Shaping an antibody against an ABM domain protein

The starting design is an antibody Fv that rests mainly against the helices of its target, an ABM domain-containing protein from Bacteroidota.

Target: METQTFMLLAEVTVLPEHLAEITALAKATLIPTLREPGCEIFVQTAKQDDPNTLIFFEVFSSEAANQLHLDAPYTQAFFAGVQGKLAQKPTMTLLHHL

Starting design: VH: QVQLVQSGAEVKKPGSSVKVSCKASGGEFDNGSISWVRQAPGQGLEWMGWILPEHRLTNYAQKFQGRVIITADESSNTAYMELNSLKSEDTAVYYCAKLILSLKKTNGKDISEMEMIWGQGTMVTVSS VL: DIVLTQTPLSLPVSLGDQASISCRSSQSLESFFGQFSLHWYLQKPGQSPKLLIYKATNRQSGVPDRFSGSGSGTDFTLKISRVEAEDLGVYFCSQYNPGIPETFGAGTKLELK

The two are predicted to dock like this:
Amino acid sequence: METQTFMLLAEVTVLPEHLAEITALAKATLIPTLREPGCEIFVQTAKQDDPNTLIFFEVFSSEAANQLHLDAPYTQAFFAGVQGKLAQKPTMTLLHHL
Amino acid sequence: QVQLVQSGAEVKKPGSSVKVSCKASGGEFDNGSISWVRQAPGQGLEWMGWILPEHRLTNYAQKFQGRVIITADESSNTAYMELNSLKSEDTAVYYCAKLILSLKKTNGKDISEMEMIWGQGTMVTVSS
Amino acid sequence: DIVLTQTPLSLPVSLGDQASISCRSSQSLESFFGQFSLHWYLQKPGQSPKLLIYKATNRQSGVPDRFSGSGSGTDFTLKISRVEAEDLGVYFCSQYNPGIPETFGAGTKLELK
């Protein structure tokens, strides 16, 4: 039974008055996430045509590696910090390699 | 295995300050936070604040805002909690606690684990 | 702040009894991803707290399987299937989310009749 990579695209649309704050919270997660056991790719972007929509492309070595990331205090601080400040419910799209 | 060792008991006068240390030893790098929690004699647990050492990010309970300073020295793996303007109601055992997140392979499958390690506690007595 | 209400505050038992402790939160502890930030600790006299159950249902490594956690939303339960002498002490629930203030229940003293 081989552990499979866990690949996802997360989309977070921020209310404009909170964009600077939420962007700072997101940026604070970058370095510690890249140091996690099992984090393979972690890229933070925003849509060019809608900069209030943040896009995260993430690859973990396993679903458990993703769970470690979700439990991390900097990730939890980001989740708490975005509450009440999003324009819509965040989405997550699971992906696989071609 | 990570262990947290705190500085020794202190007796302080009202109006003074105390600085408690919490040294982490053993184990490998982790992504956890360091929290400070106190317990007055015969009472429950009261959260004071936490620090993310790598980012120098802190969050303090509102009750202690302006009186508490939480810091960390990554080179010595030591966190500090300083409480200023001490009052008799600050008499308590002060604990540090560290969140440990790990990835463990069991039967060929990765399992994410969460662990909270507590220091032994530091008694701080504030009396005239 | 999230308030955690534990019941009962005192739980007298005989060794071998089943024990059940309730923790109710003032608001849902469910995250966007269906996880619950509710944890259970045991504190024995003169000792620091020891984590037993994390995220409502997960036993920490080394915790005997006679301990189990359950619940969702606002209502959570810790059960001990057969109380042993080493289980005596004060049990706390807590909610731990580094982005918000951590809070603790008032405690449940598990003691011999």

H: and L: mark the binder's heavy and light chains, each numbered sequentially; unprefixed residues belong to the target. CDR-H3 lies along A64 to P73, the other heavy loops reach A28, P32, R35 and Y74, and the light chain meets L70, D71, Q76 and F79. All structures and outcomes here are predictions, and real binding may differ. Each candidate is compared with the reference, the best design so far.

L:Q35, in CDR-L1, grazes Q67. Is L:Q35N predicted to be beneficial, detrimental or neutral? Neutral. The shorter amide brushes Q67 and D71, probably too lightly to matter.

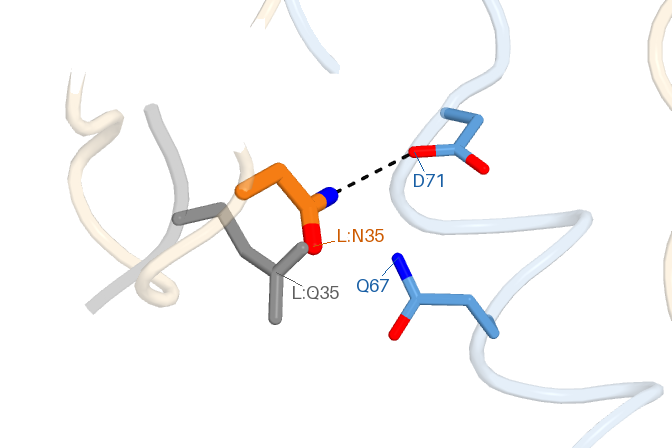
L:Q35N beside Q67 and D71, with the old side chain gray, the new one orange and target residues blue. Dashes in these pictures mark polar contacts in a single prediction; the text follows the consensus of the predictions, so the two can differ.

L:F33 lies against L70, F79 and M92, while L:G99 in CDR-L3 skims Q76, A77 and A80. Does L:F33L/L:G99A tend to improve or spoil predicted binding? It seems to do neither. Leucine keeps L70 and F79 but loses M92, and alanine meets A80. Neighboring L:F32 gains F79, so small gains may offset the loss.

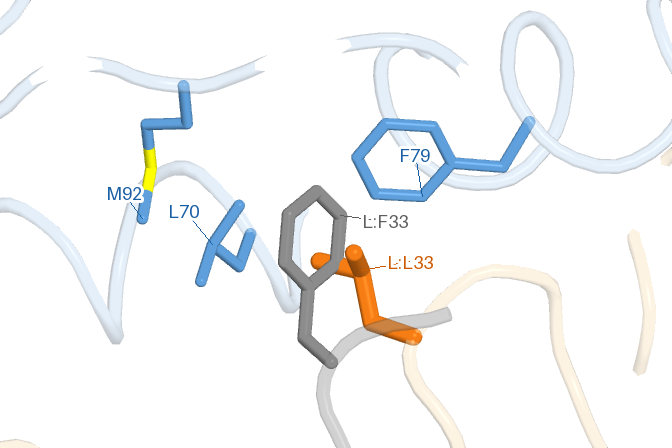
L:F33L with L70, F79 and M92.

In CDR-H3, H:I111 brushes A64, and H:S112 touches A64 and Q67 and hydrogen-bonds to the L68 backbone. What is the computed verdict on H:I111G/H:S112D? Strongly detrimental, with no reliable placement on the target. Glycine may loosen the loop, or aspartate may be repelled by nearby D71.

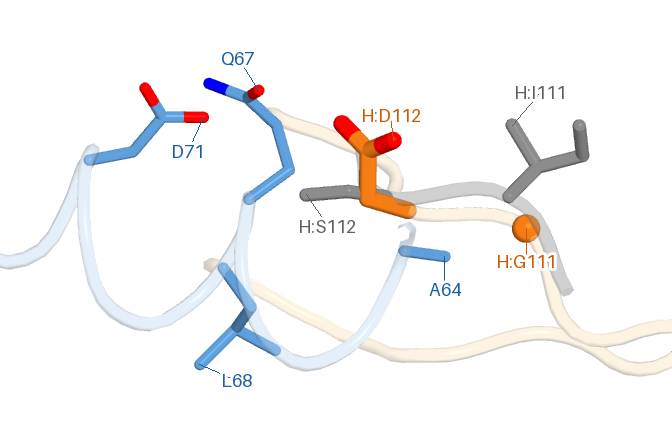
H:I111G/H:S112D near A64, Q67, L68 and D71.

H:S33 in CDR-H1 touches P73, and H:L101 nestles against L68, D71 and A72. Does H:S33D/H:L101E make the binder less effective in the model? Yes, much less, and its position becomes uncertain. Both changes bring negative charge to a largely nonpolar patch beside acidic D71, a likely mismatch.

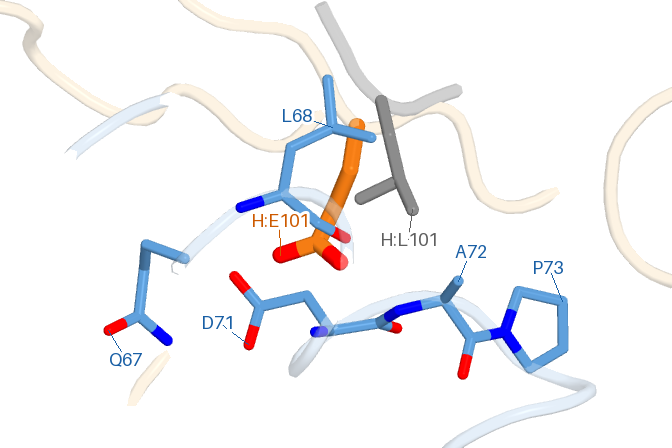
H:L101E, superimposed on the reference, with L68, D71, A72 and P73.

H:F29 leans on R35, and H:L103 covers P37, A64 and A65. Which label fits the prediction for H:F29Y/H:L103I: beneficial, detrimental or neutral? Neutral. Tyrosine adds E36, P37 and a hydrogen bond to Y74, while isoleucine trades P37 for L68. Both preserve the original chemical character, which may explain the tolerance.

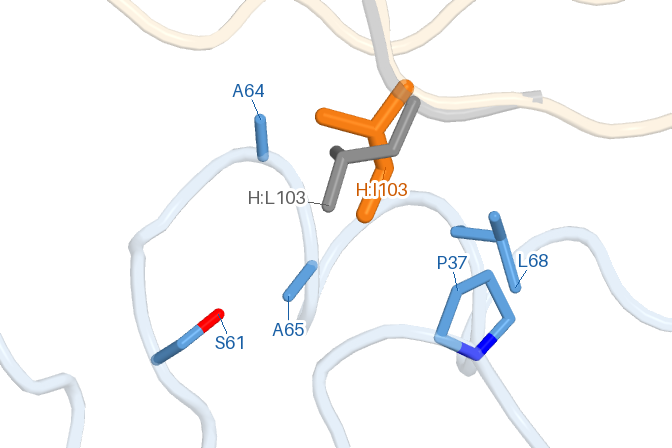
H:L103I with P37, A64, A65 and L68.

At those same positions, facing R35 and the patch around A64, is H:F29L/H:L103P expected to help or harm binding? It harms it greatly, leaving no trustworthy binding arrangement. Proline may distort CDR-H3, though losing the aromatic ring at H:29 could also contribute.

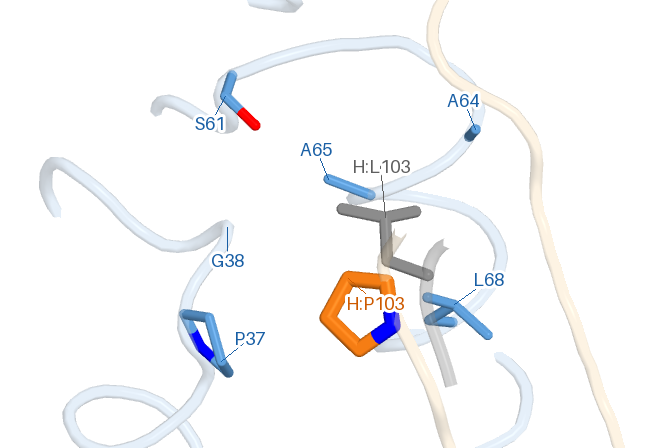
H:L103P with P37, A64, A65 and L68.

H:L103 again covers P37, A64 and A65, H:G108 grazes T3, and L:F33 contacts L70, F79 and M92. How does the model judge H:L103A/H:G108Y/L:F33L? Strongly detrimental; the complex is no longer dependably placed. Since L:F33L was tolerated earlier, suspicion falls on lost nonpolar bulk at H:103 or crowding at H:108.

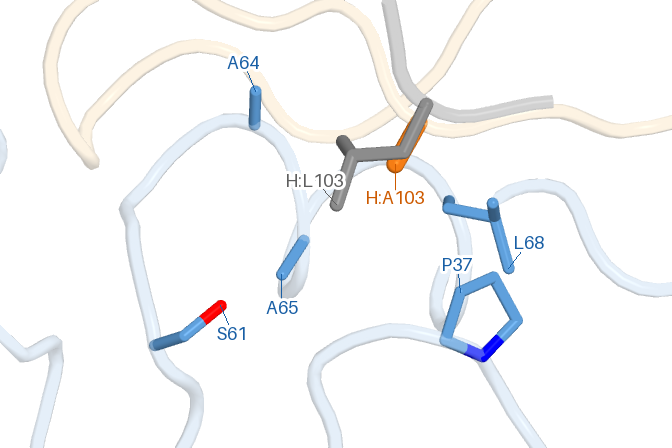
H:L103A, overlaid on the reference, near P37, A64 and A65.

L:S37, in CDR-L1, has no lasting contact with the target. Does L:S37Y weaken predicted binding? No, it strengthens it, and this candidate becomes the reference. Tyrosine rests against D71 and Q76 and hydrogen-bonds to both. Its ring apparently spans a gap that serine cannot, delivering a hydroxyl to polar partners.

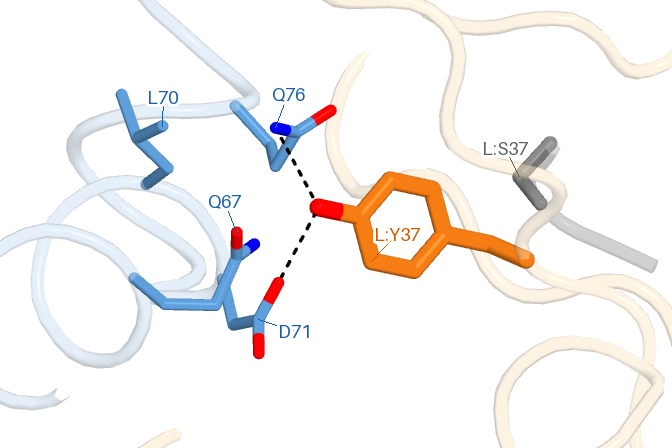
L:S37Y with D71 and Q76.

In this reference, H:E54 of CDR-H2 forms a salt bridge with R35, and H:G108 just reaches T3. Is H:E54Q/H:G108T computed to be beneficial, detrimental or neutral? Neutral. Glutamine hydrogen-bonds to R35, and threonine makes no consistent contact. The charge pairing therefore appears dispensable.

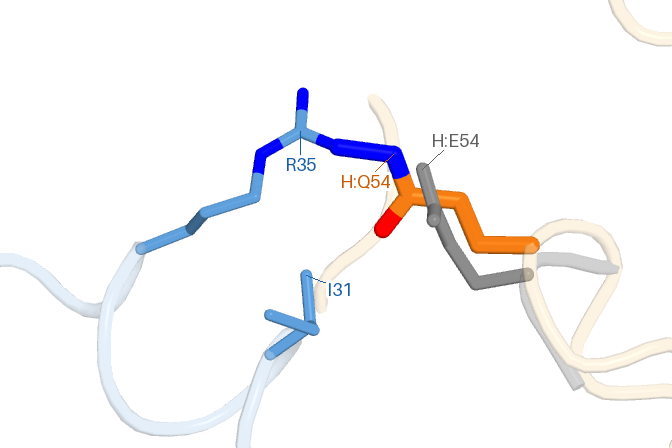
H:E54Q with I31 and R35.

H:H55 touches A28 and P32 and hydrogen-bonds to the A28 backbone, H:S112 meets A64, and L:F33 rests on L70 and F79. Does H:H55L/H:S112Y/L:F33N tend to improve or spoil modelled binding? It improves it, and all three changes are carried forward. Leucine contacts A28 and Y74. Tyrosine stretches along A64, Q67, L68 and D71, hydrogen-bonding to D71, while asparagine keeps F79 and hydrogen-bonds to Q76. Elsewhere, H:D110 gains a hydrogen bond to S61, and L:F32 reaches V82 and L86. Broader helix coverage and added polar pairing plausibly help, but no single change can claim the credit.

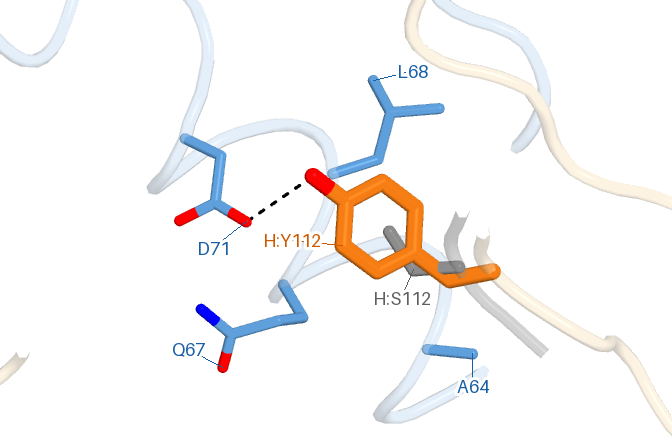
H:S112Y with A64, Q67, L68 and D71.

H:S33 touches P73, H:L103 covers P37, A64 and A65, and L:F32 sits among F79, V82, L86 and P90. What is the predicted verdict on H:S33Y/H:L103W/L:F32R? Strongly detrimental, and the binder shifts. Tyrosine lands on P32 and R35, tryptophan finds no stable partner, arginine only skims S61 and S62, and H:D110 loses its hydrogen bond to S61 and its packing against S62. The larger rings may not fit, and arginine seems ill suited to a hydrophobic patch.

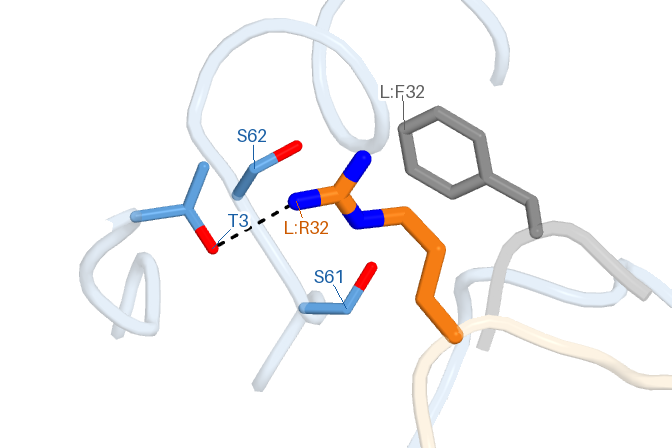
L:F32R, with the two binders superimposed, near T3, S61 and S62.

H:L52 contacts P73 and Y74, H:E54 now touches P32, and H:D110 hydrogen-bonds to S61 and S62. Is the binder expected to be less effective with H:L52I/H:E54I/H:D110E? No, about equally effective. H:I52 retains only P73, H:I54 touches P32 and R35, and glutamate preserves the bonds to the serines. Either carboxylate seems able to serve those hydroxyls.

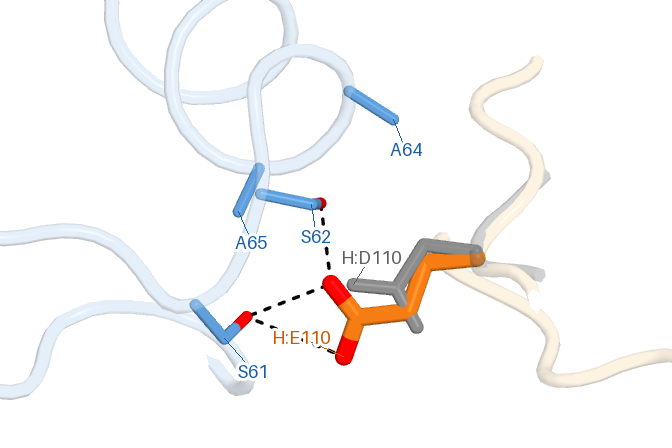
H:D110E with S61 and S62.

L:Q35 still only grazes Q67. On the present reference, is L:Q35N predicted to be beneficial, detrimental or neutral? Neutral again. Asparagine now hydrogen-bonds to D71, while H:L52 loses Y74. With D71 already well supplied with partners, another may add little.

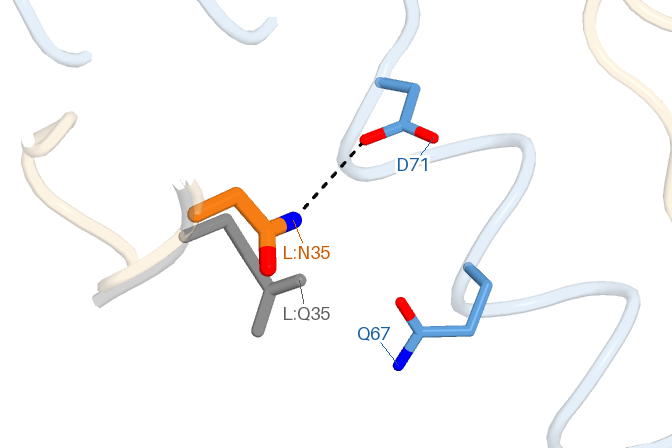
L:Q35N with Q67 and D71.

H:M114 in CDR-H3 lies against D71, and L:G99 brushes A80. Does H:M114Y/L:G99P help or hurt predicted binding? It helps, and the pair joins the reference. Tyrosine keeps D71 and proline settles against A77 and A80, although H:S33 loosens from P73 and H:L52 loses Y74. Proline may stiffen CDR-L3 while covering the small alanines, but the tyrosine could matter as well.

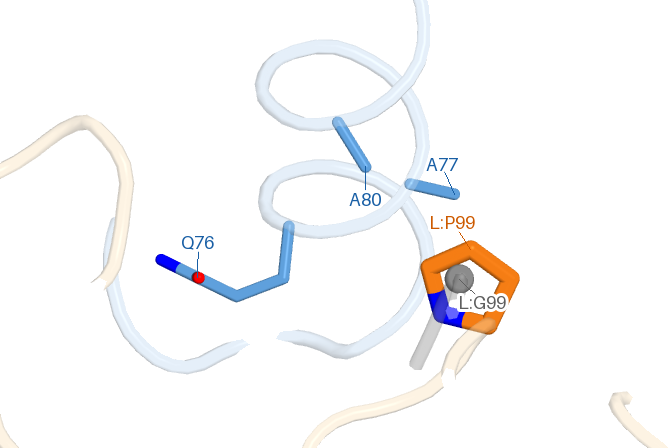
L:G99P with Q76, A77 and A80.

H:S33 now skims P73, L:K55 in CDR-L2 forms a salt bridge with D71, and L:P98 rests on P73. What verdict does the model give H:S33V/L:K55Y/L:P98V? Strongly detrimental. Both valines touch P73, and tyrosine touches D71 without the salt bridge. H:Y114 loses D71, L:F32 loses Q83, and L:N33 loses its hydrogen bond to Q76. Removing the countercharge to D71 is a plausible cause, as are a less rigid CDR-L3 and extra bulk at H:33.

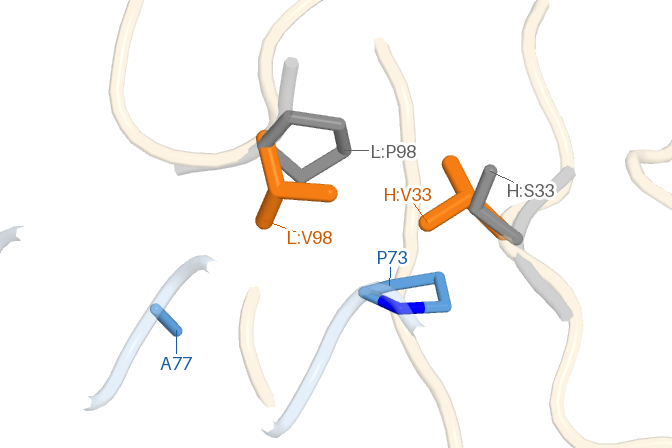
L:P98V and H:S33V with P73 and A77.

H:D30 has no persistent target contact, H:S33 grazes P73, and H:L55 meets A28 and Y74. Does H:D30G/H:S33G/H:L55P reduce expected binding? No, it stays about level. The glycines remain as uninvolved as their predecessors, and proline keeps only A28. H:L52 regains Y74 and H:E54 reaches I31, perhaps compensating.

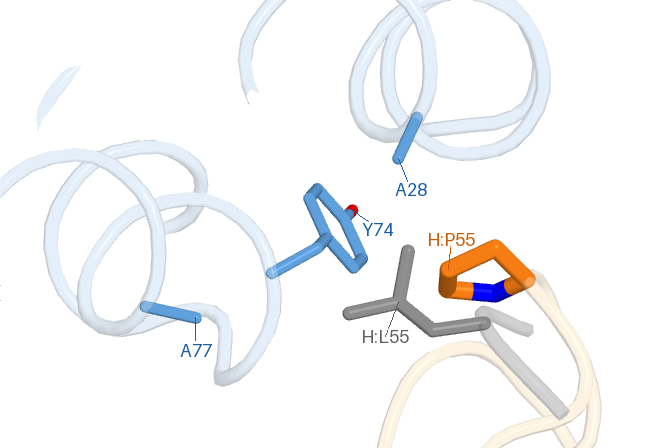
H:L55P with A28, Y74 and A77.

The best design overall carries H:H55L/H:S112Y/H:M114Y/L:F33N/L:S37Y/L:G99P. It is predicted to bind far better than the start, with a confidently modelled interface.

Final design: VH: QVQLVQSGAEVKKPGSSVKVSCKASGGEFDNGSISWVRQAPGQGLEWMGWILPELRLTNYAQKFQGRVIITADESSNTAYMELNSLKSEDTAVYYCAKLILSLKKTNGKDIYEYEMIWGQGTMVTVSS VL: DIVLTQTPLSLPVSLGDQASISCRSSQSLESFNGQFYLHWYLQKPGQSPKLLIYKATNRQSGVPDRFSGSGSGTDFTLKISRVEAEDLGVYFCSQYNPPIPETFGAGTKLELK

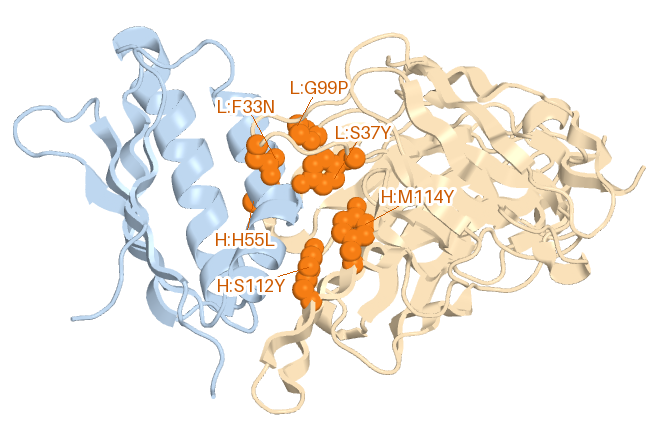
The whole final complex, with the target pale blue, the binder pale orange and side chains that differ from the start as orange spheres.

The predictions favor a binder that surrounds D71 and Q76 with polar partners while covering the nonpolar surface nearby. Tyrosine at L:37, which bonds to both, is the only improvement traced to a single change. The best design adds tyrosines at H:112 and H:114 and keeps lysine at L:55 against D71, with asparagines at L:33 and L:97 bonding to Q76.

Around this center, the favored designs hold leucine at H:101, leucine or isoleucine at H:103 over A64 and A65, phenylalanine at L:32 on F79 and V82, and prolines at L:98 and L:99 against P73, A77 and A80. Either acid at H:110 suits S61 and S62, while L:35 and H:54 appear forgiving.

The predictions argue against new acids near D71, anything larger than serine at H:33, proline or a very different size at H:103, arginine at L:32, and giving up L:K55 or L:P98. Each warning comes from combined changes, so the individual culprits remain uncertain.